The target is a DUF305 domain-containing protein from Streptomyces.

Target sequence: MSEPSPGGLGATDIGWLQLSRAMEEQALALLELAPTHGADAALATWAADLARGQRTDLRTLRGLLTAAGLDGENPHEGHDMPGMVNAGELRALEQARGARFDTLLRAALAEHLAQTRTLATELNRTKGDTRVHRLARRMGERATKAEAGLKAG

Starting binder sequence: MNEEYEKYLEEALEYAEKLLEEAKKNGGSPEIIEELEEAIAVLMLLLFAVRNGGPRSIRKALEEE

Predicted starting complex, target first:
Amino acid sequence: MSEPSPGGLGATDIGWLQLSRAMEEQALALLELAPTHGADAALATWAADLARGQRTDLRTLRGLLTAAGLDGENPHEGHDMPGMVNAGELRALEQARGARFDTLLRAALAEHLAQTRTLATELNRTKGDTRVHRLARRMGERATKAEAGLKAG
Amino acid sequence: MNEEYEKYLEEALEYAEKLLEEAKKNGGSPEIIEELEEAIAVLMLLLFAVRNGGPRSIRKALEEE
């Protein structure tokens, strides 16, 4: 039962993938509420576009974790940090409708996108797996574009 | 605000680093060492995120009821 991973992902790459998976899964769940909860059509269009990009990123994230044997339940789903929402905040978003939902979604996603960009930048300062770093750059660039679109609306 | 969570993370990181040192010293299993290294990496990323995160917009929005 020897599965060494010298050509596999290092601890920092794995940690980043696991944290990013949790952040993206939560953000996607929030974005998917927009069609039934929100009022602003421009925001709903923005949310749908971001969700499409996040689904693509999640497929890559999950693929890298699966190749490393780490495709089980993610231990990092509940951190109380900027860029994620806690249980009370999630309930507030799930209950909100109309303009209030839009306000809360904008606030939650602004934190998420800023932190996604920041964590991607921090990972790219480390030495690590080329595939993970390419994904992080793509996610950071998507986050930057989404941030600009959120402020314009 | 984030000070309590930051302190929790700092203490968790210190503890994980102690466990890793002990595991390496005592010939702990490679699986345990790898798990500790991964935990330490995540804790360092979380500390970075907490220390460098912007204002908590979601909490401000909830306070404006």

All structures and binding effects here are computational predictions, and none was measured in an experiment.

## Mutant 1

How does N2→T + G54→P compare with the starting binder, the first parent?

Result: The mutant is superior by the score and becomes the parent. Binder position 2, in helix 1, only grazes target P82 with either side chain. G54, in the loop before helix 3, also grazes it, whereas P54 rests against target P82, E111, A114 and Q115. Proline adds nonpolar surface and can stiffen a loop, making it the likelier contributor, though neither mutation is tested alone.

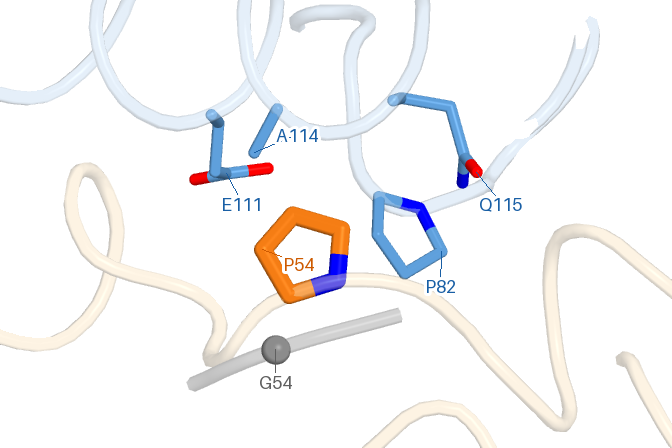
G54→P beside target P82, E111, A114 and Q115, with the old side chain gray, the new one orange and target residues blue. Here and below, any dashes link polar atoms that lie close in one sampled model; the text goes by what most predictions agree on, which may be fewer bonds.

## Mutant 2

What happens with F48→S + R59→F + E65→H?

Result: By the score it is far inferior, and no reliable binding arrangement is predicted. In the parent, F48 in helix 2 lies against target T118 and E122, R59 in helix 3 forms salt bridges with target D80 and E89, and terminal E65 pairs with target R100. Removing a large ring and two complementary charges could hurt at any of these sites.

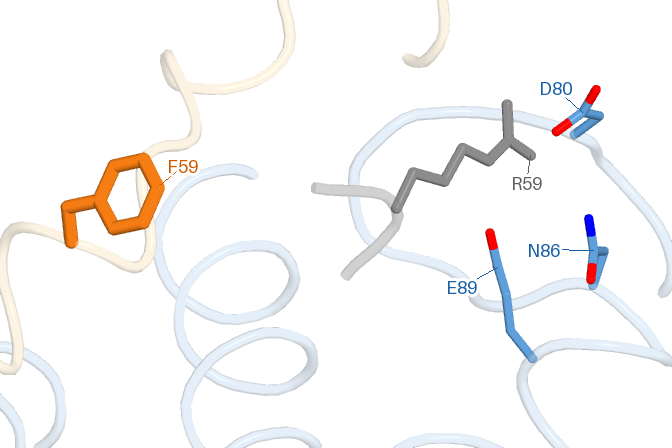
R59→F, overlaid on the parent's pose, near target D80, N86 and E89.

## Mutant 3

How does I58→A + R59→K + E65→D fare?

Result: It is inferior to the parent by the score. Binder I58, in helix 3, nestles among target V85, E89, L104 and A108. Alanine keeps the backbone hydrogen bond to target E111 but no longer reaches V85 or L104. K59 pairs with target D80 but not E89, while D65 retains the salt bridge to target R100. Lost nonpolar packing is a plausible cause, though not an isolated one.

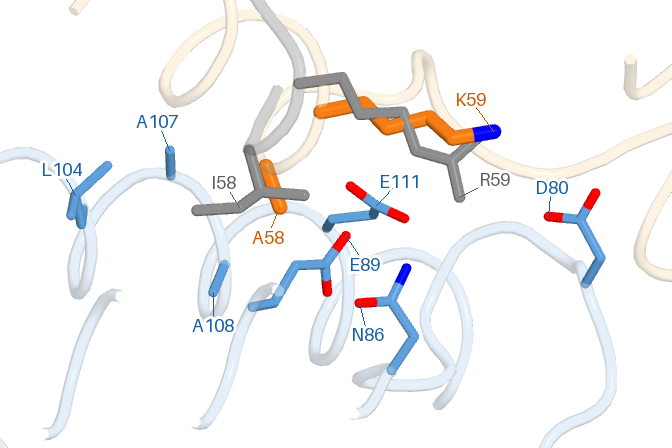
I58→A + R59→K with target D80, E89, L104, A108 and E111.

## Mutant 4

What does Y5→W + F48→L + R59→K do?

Result: The score rates it far inferior, and the model cannot place it confidently. The parent's Y5, in helix 1, hydrogen-bonds to target H79 and leans on H79 and D80. Tryptophan is bulkier and lacks the hydroxyl, while leucine at binder position 48 offers target T118 and E122 less surface. Either could matter, and the part played by K59 cannot be separated.

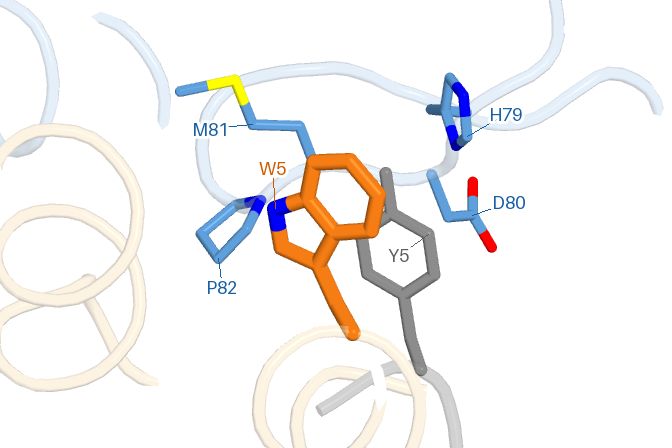
Y5→W beside target H79, D80, M81 and P82.

## Mutant 5

Where does E38→D + L45→Y stand against the parent?

Result: This mutant is far inferior by the score and has no dependable pose. Both positions lie in binder helix 2, where E38 touches target A11 and I14, and L45 touches target G15 and W16. A rigid tyrosine ring may not fit so close to the target helix, although the shorter aspartate could also contribute.

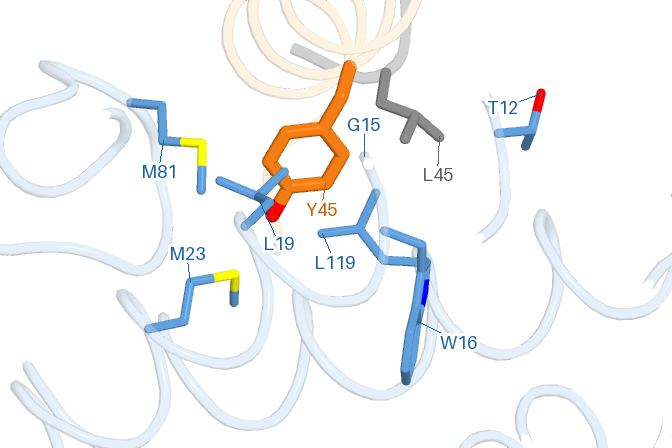
L45→Y, overlaid on the parent's pose, near target G15, W16, L19 and L119.

## Mutant 6

What is the effect of E38→W + E65→L?

Result: The score is about level, so the parent stays. Binder W38 keeps the contacts with target A11 and I14, adds S5, P6 and L70, and hydrogen-bonds to S5. Binder L65 gives up the salt bridge to target R100 but lies against R100, T103 and L104. The gains and the loss may cancel, or both sites may matter little.

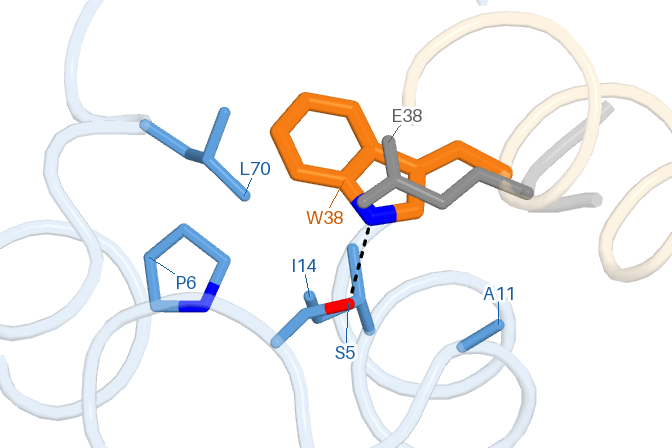
E38→W with target S5, P6, A11, I14 and L70.

## Mutant 7

How does the binder respond to Y5→F + R56→F?

Result: It proves far inferior by the score, with no trustworthy placement on the target. The parent's loop residue R56 forms salt bridges with target D80 and E111, hydrogen-bonds to the backbone of target M81 and M84, and rests on P82. Phenylalanine can make none of these polar bonds, nor can it replace the hydrogen bond from binder Y5 to target H79. Losing the arginine network is probably the heavier cost.

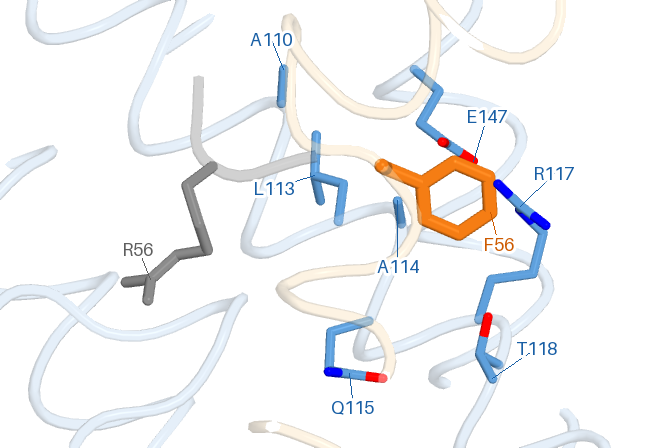
R56→F, overlaid on the parent's pose, near target A110, A114, Q115 and T118.

## Mutant 8

What follows from L45→M + L46→E + R59→K?

Result: Superior by the score, this mutant is the new parent. In binder helix 2, M45 keeps leucine's contacts with target G15 and W16 and extends to L19 and L119, as a flexible nonpolar chain can. Binder L46 simply lay against target L19 and H79, whereas E46 hydrogen-bonds to H79 and touches L19 and M81. K59 here preserves both salt bridges, to target D80 and E89. The helix 2 changes seem the likelier source of the gain, but neither is isolated.

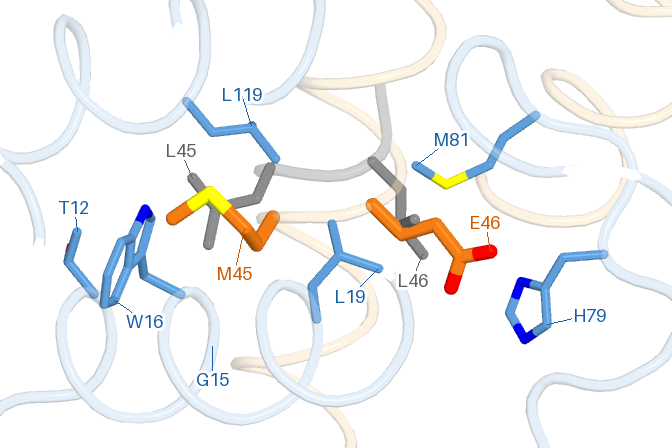
L45→M + L46→E with target G15, W16, L19, H79, M81 and L119.

## Mutant 9

How does A12→E + E38→L + E63→L compare?

Result: Mutant and parent are roughly equal by the score, and the parent is kept. Binder positions 12, in helix 1, and 63, in helix 3, make no lasting target contact before or after. L38 trades the parent's hydrogen bond to target Q18 for packing against it, and still touches target L70. The bond from binder Y5 to target H79 also disappears, with no evident net cost.

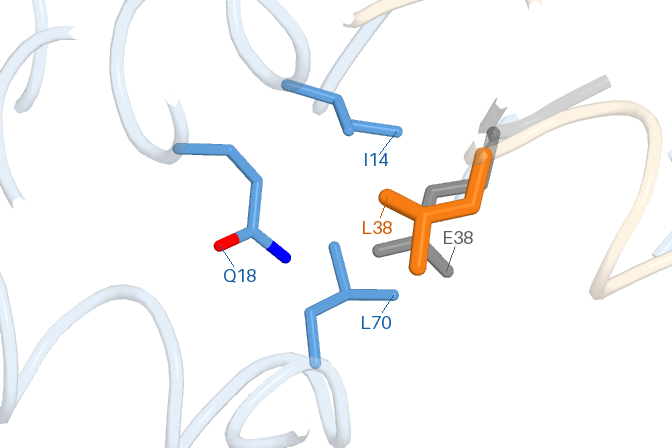
E38→L beside target I14, Q18 and L70.

## Mutant 10

What about E38→L + E63→L, with binder A12 left in place?

Result: Again the score shows no real change, and the parent stands. L38 now lies against target P6, I14 and L70, while L63 stays clear of the target. Binder position 38 appears tolerant, with nonpolar contact serving about as well as the hydrogen bond to target Q18.

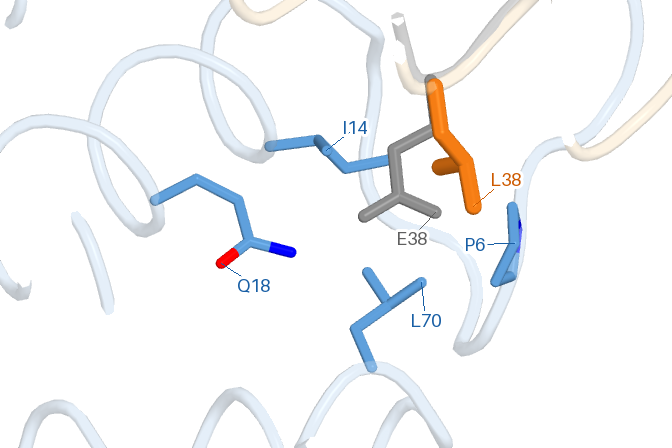
E38→L with target P6, I14, Q18 and L70.

## Mutant 11

What comes of A49→I + V50→I?

Result: The pair is far inferior by the score. Both residues sit late in binder helix 2 and touch target M81 before and after. I49 gains packing against target Q115 and L119 but loses alanine's backbone hydrogen bond to Q115. Along the helix, binder E38, V42 and M45 lose contact with target L70, Q18 and L19, respectively. The added bulk may be wedging the helix out of place.

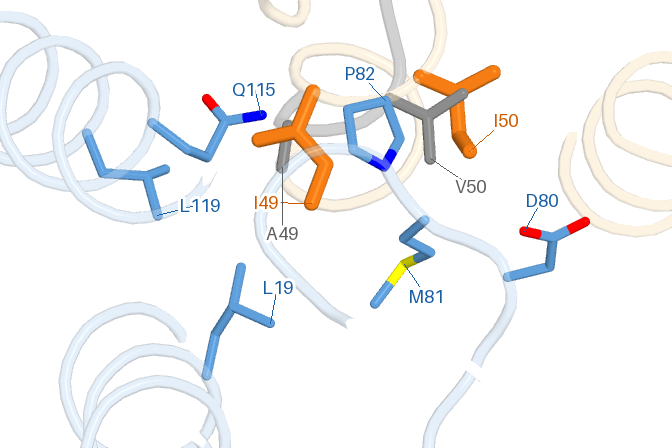
A49→I + V50→I among target L19, M81, Q115 and L119.

## Mutant 12

How does S57→R + I58→L perform?

Result: The score finds it superior, and both mutations carry forward into the new parent. At the start of binder helix 3, R57 keeps serine's contact with target A107 and adds A110. L58 touches the same target residues as isoleucine: V85, E89, L104 and A108. Both positions retain backbone hydrogen bonds to target E111, although binder R56 loses a few contacts. Arginine's reach or leucine's greater preference for helices may help, but the contacts do not settle which.

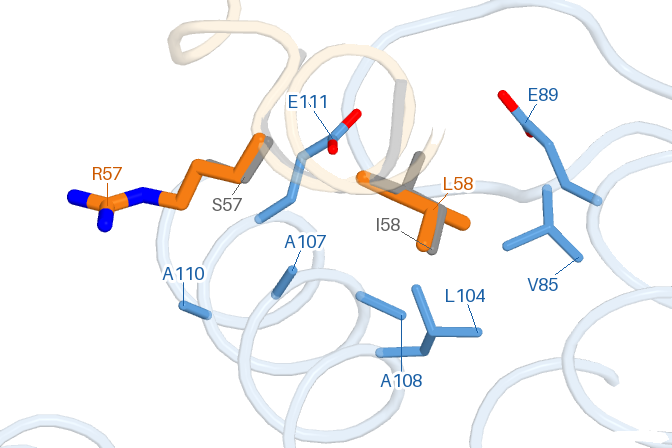
S57→R + I58→L with target V85, E89, L104, A107, A108, A110 and E111.

## Mutant 13

What happens with L58→P + E63→L?

Result: By the score, the mutant is far inferior. Binder P58 holds no stable target contact, losing both leucine's packing and the backbone hydrogen bond to target E111. L63 only brushes target R100. Proline has no backbone NH to donate and can distort a helix, so it is the likelier cause, especially as E63→L appeared earlier in mutants that held level.

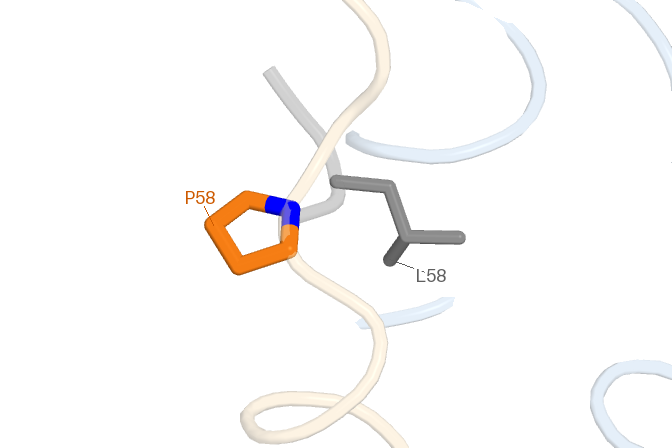
L58→P, with the parent overlaid on the new pose and no target residue close enough to draw.

## Mutant 14

What is the outcome of P55→D + E63→L?

Result: It comes out far inferior by the score. Binder loop position 55 scarcely meets target E111 with either residue. L63 now lies against target E89 and L104, while binder Y5, A41 and V50 lose contact with target D80, I14 and M81, respectively, suggesting a shifted pose. Aspartate may loosen the loop or be repelled by E111, but the direct contacts explain little.

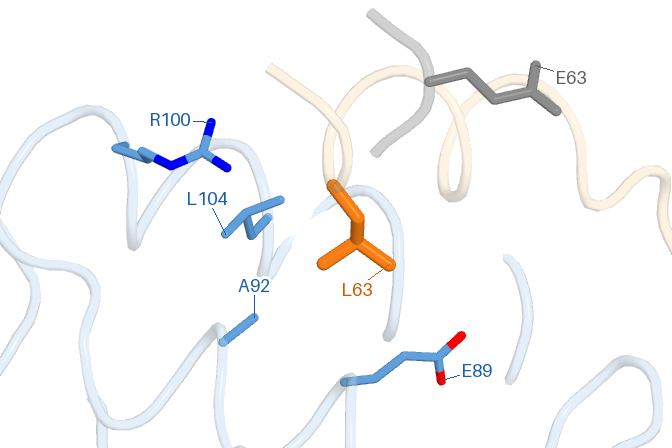
E63→L, with the parent overlaid on the new pose, near target E89, A92, R100 and L104.

## Mutant 15

Does E34→R + N52→K + E63→L change the picture?

Result: It is comparable to the parent by the score and is not carried forward. Binder positions 34 and 63 stay off the target, and position 52, at the end of helix 2, only skims target T118 as asparagine or lysine. These changes of charge probably lie too far out to matter.

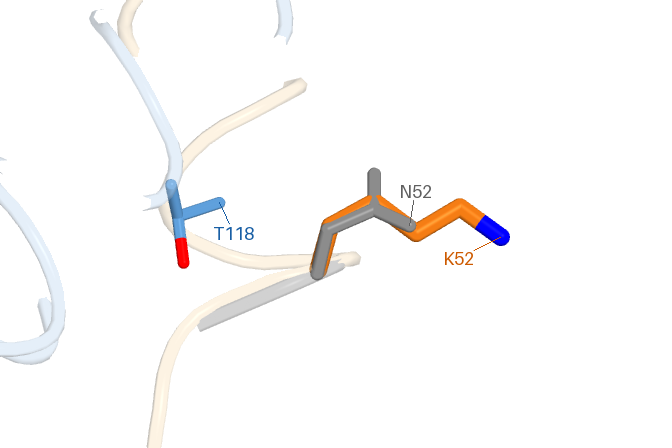
N52→K beside target T118.

## Mutant 16

How does V50→M + N52→K measure up?

Result: The score barely separates it from the parent, which remains. Binder M50 rests on target M81 as valine did, and K52 again just skims target T118. Position 50 evidently accepts a longer, flexible side chain, which hints that position 49 was the greater problem in mutant 11.

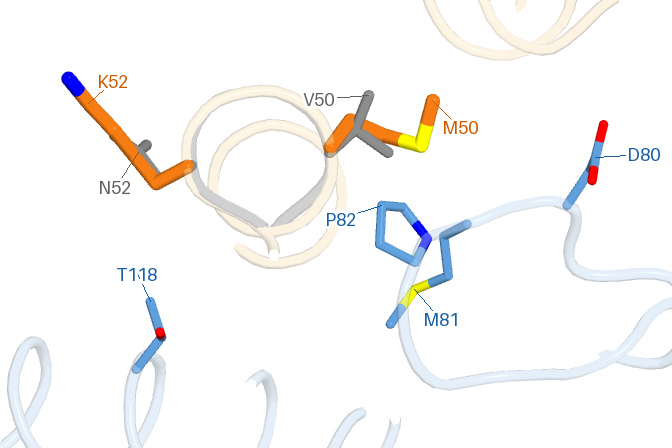
V50→M + N52→K with target D80, M81, P82 and T118.

## Mutant 17

What does M44→F + N52→Q + R56→W bring?

Result: The mutant is far inferior by the score, and its position on the target is uncertain. In the parent's helix 2, M44 makes no lasting target contact and N52 hardly any. R56, however, pairs with target D80 and E111 and bonds to the M81 backbone. An uncharged tryptophan cannot form those salt bridges, which probably matters most, though F44 might also disturb the binder's own packing.

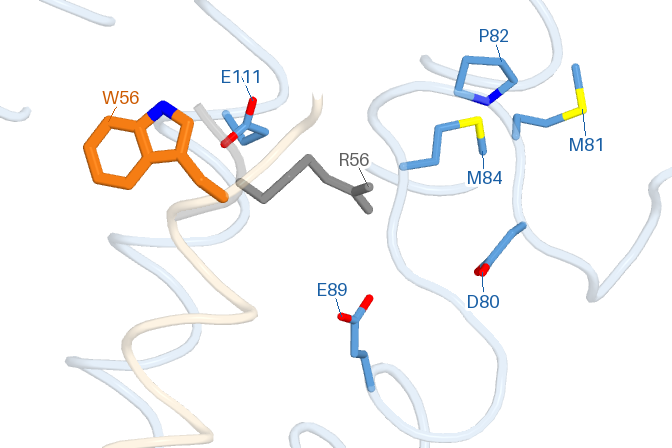
R56→W near target D80, M81, P82, M84, E89 and E111.

## Mutant 18

Where does E46→L + R56→K + R57→M land?

Result: Far inferior by the score, it yields no convincing complex. Binder L46 cannot hydrogen-bond to target H79, though earlier parents docked with leucine there. M57 removes a positive charge beside target A107, A110 and E111. K56 keeps its charge but lacks the broad guanidinium group that links target D80, E111 and the M81 backbone. Charge alone may be insufficient at position 56, but the three effects cannot be separated.

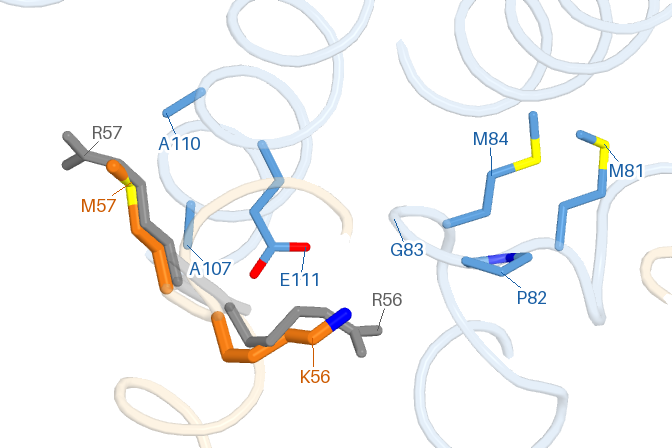
R56→K + R57→M near target M81, P82, A107, A110 and E111.

## Mutant 19

What results from F48→Q + P55→I + A61→R?

Result: The score marks it far inferior, and no pose is predicted with confidence. The parent's F48 lies against target L119 and E122, whereas P55 only grazes target E111, and A61 in helix 3 grazes target L104 and A107. Glutamine removes nonpolar surface, isoleucine frees the loop, and arginine may crowd the target helix. Any of these could be responsible.

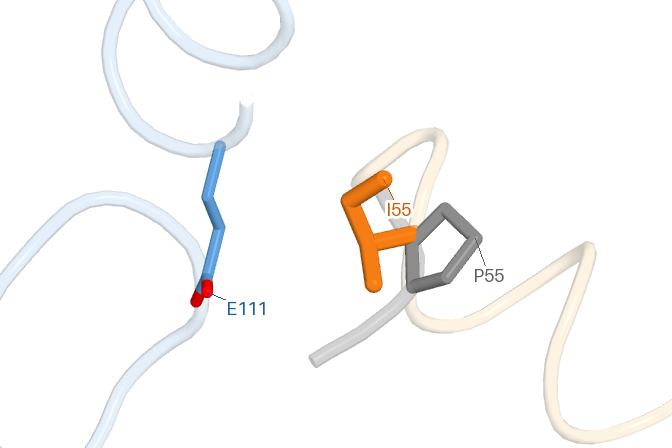
P55→I, overlaid on the parent's pose, beside target E111.

## What this target wants

The best design is mutant 12, far superior to the starting binder by the score and with a confidently predicted interface. It carries N2→T + L45→M + L46→E + G54→P + S57→R + I58→L + R59→K.

Final binder sequence: MTEEYEKYLEEALEYAEKLLEEAKKNGGSPEIIEELEEAIAVLMMELFAVRNGPPRRLKKALEEE

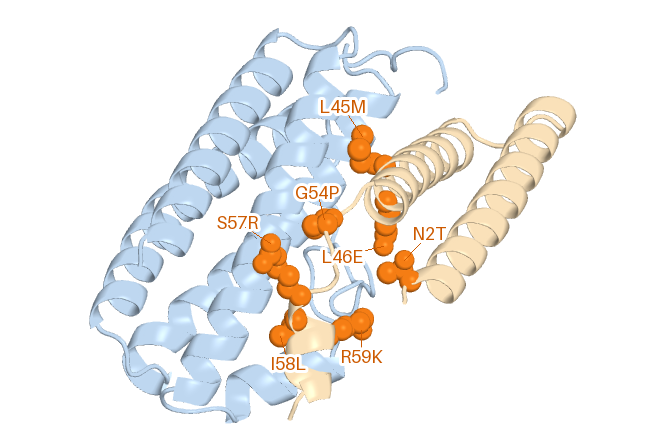
The whole final complex, with the target pale blue, the binder pale orange and side chains that differ from the start as orange spheres.

Along binder helix 2, the predictions favor a flexible nonpolar residue at 45 against target G15, W16, L19 and L119, a hydrogen-bonding glutamate at 46 for target H79, phenylalanine at 48 and a small residue at 49. In helix 1, they favor keeping Y5 beside target D80 and M81.

In the binder loop and helix 3, they favor prolines at 54 and 55, arginine at 56 between target D80 and E111, and a positive charge at 59 for target D80 and E89. R57 and L58 offer backbone hydrogen bonds to target E111, while leucine fills the space by target V85, L104 and A108. Binder positions 38, 50, 52 and 63 appear more forgiving, but the changes tried there bring no clear gain.

The predictions argue against tyrosine at binder position 45, added bulk at 49, alanine or proline at 58, and replacing Y5, F48, P55 or R56. Because every mutant combines mutations, these preferences remain inferences about the individual positions.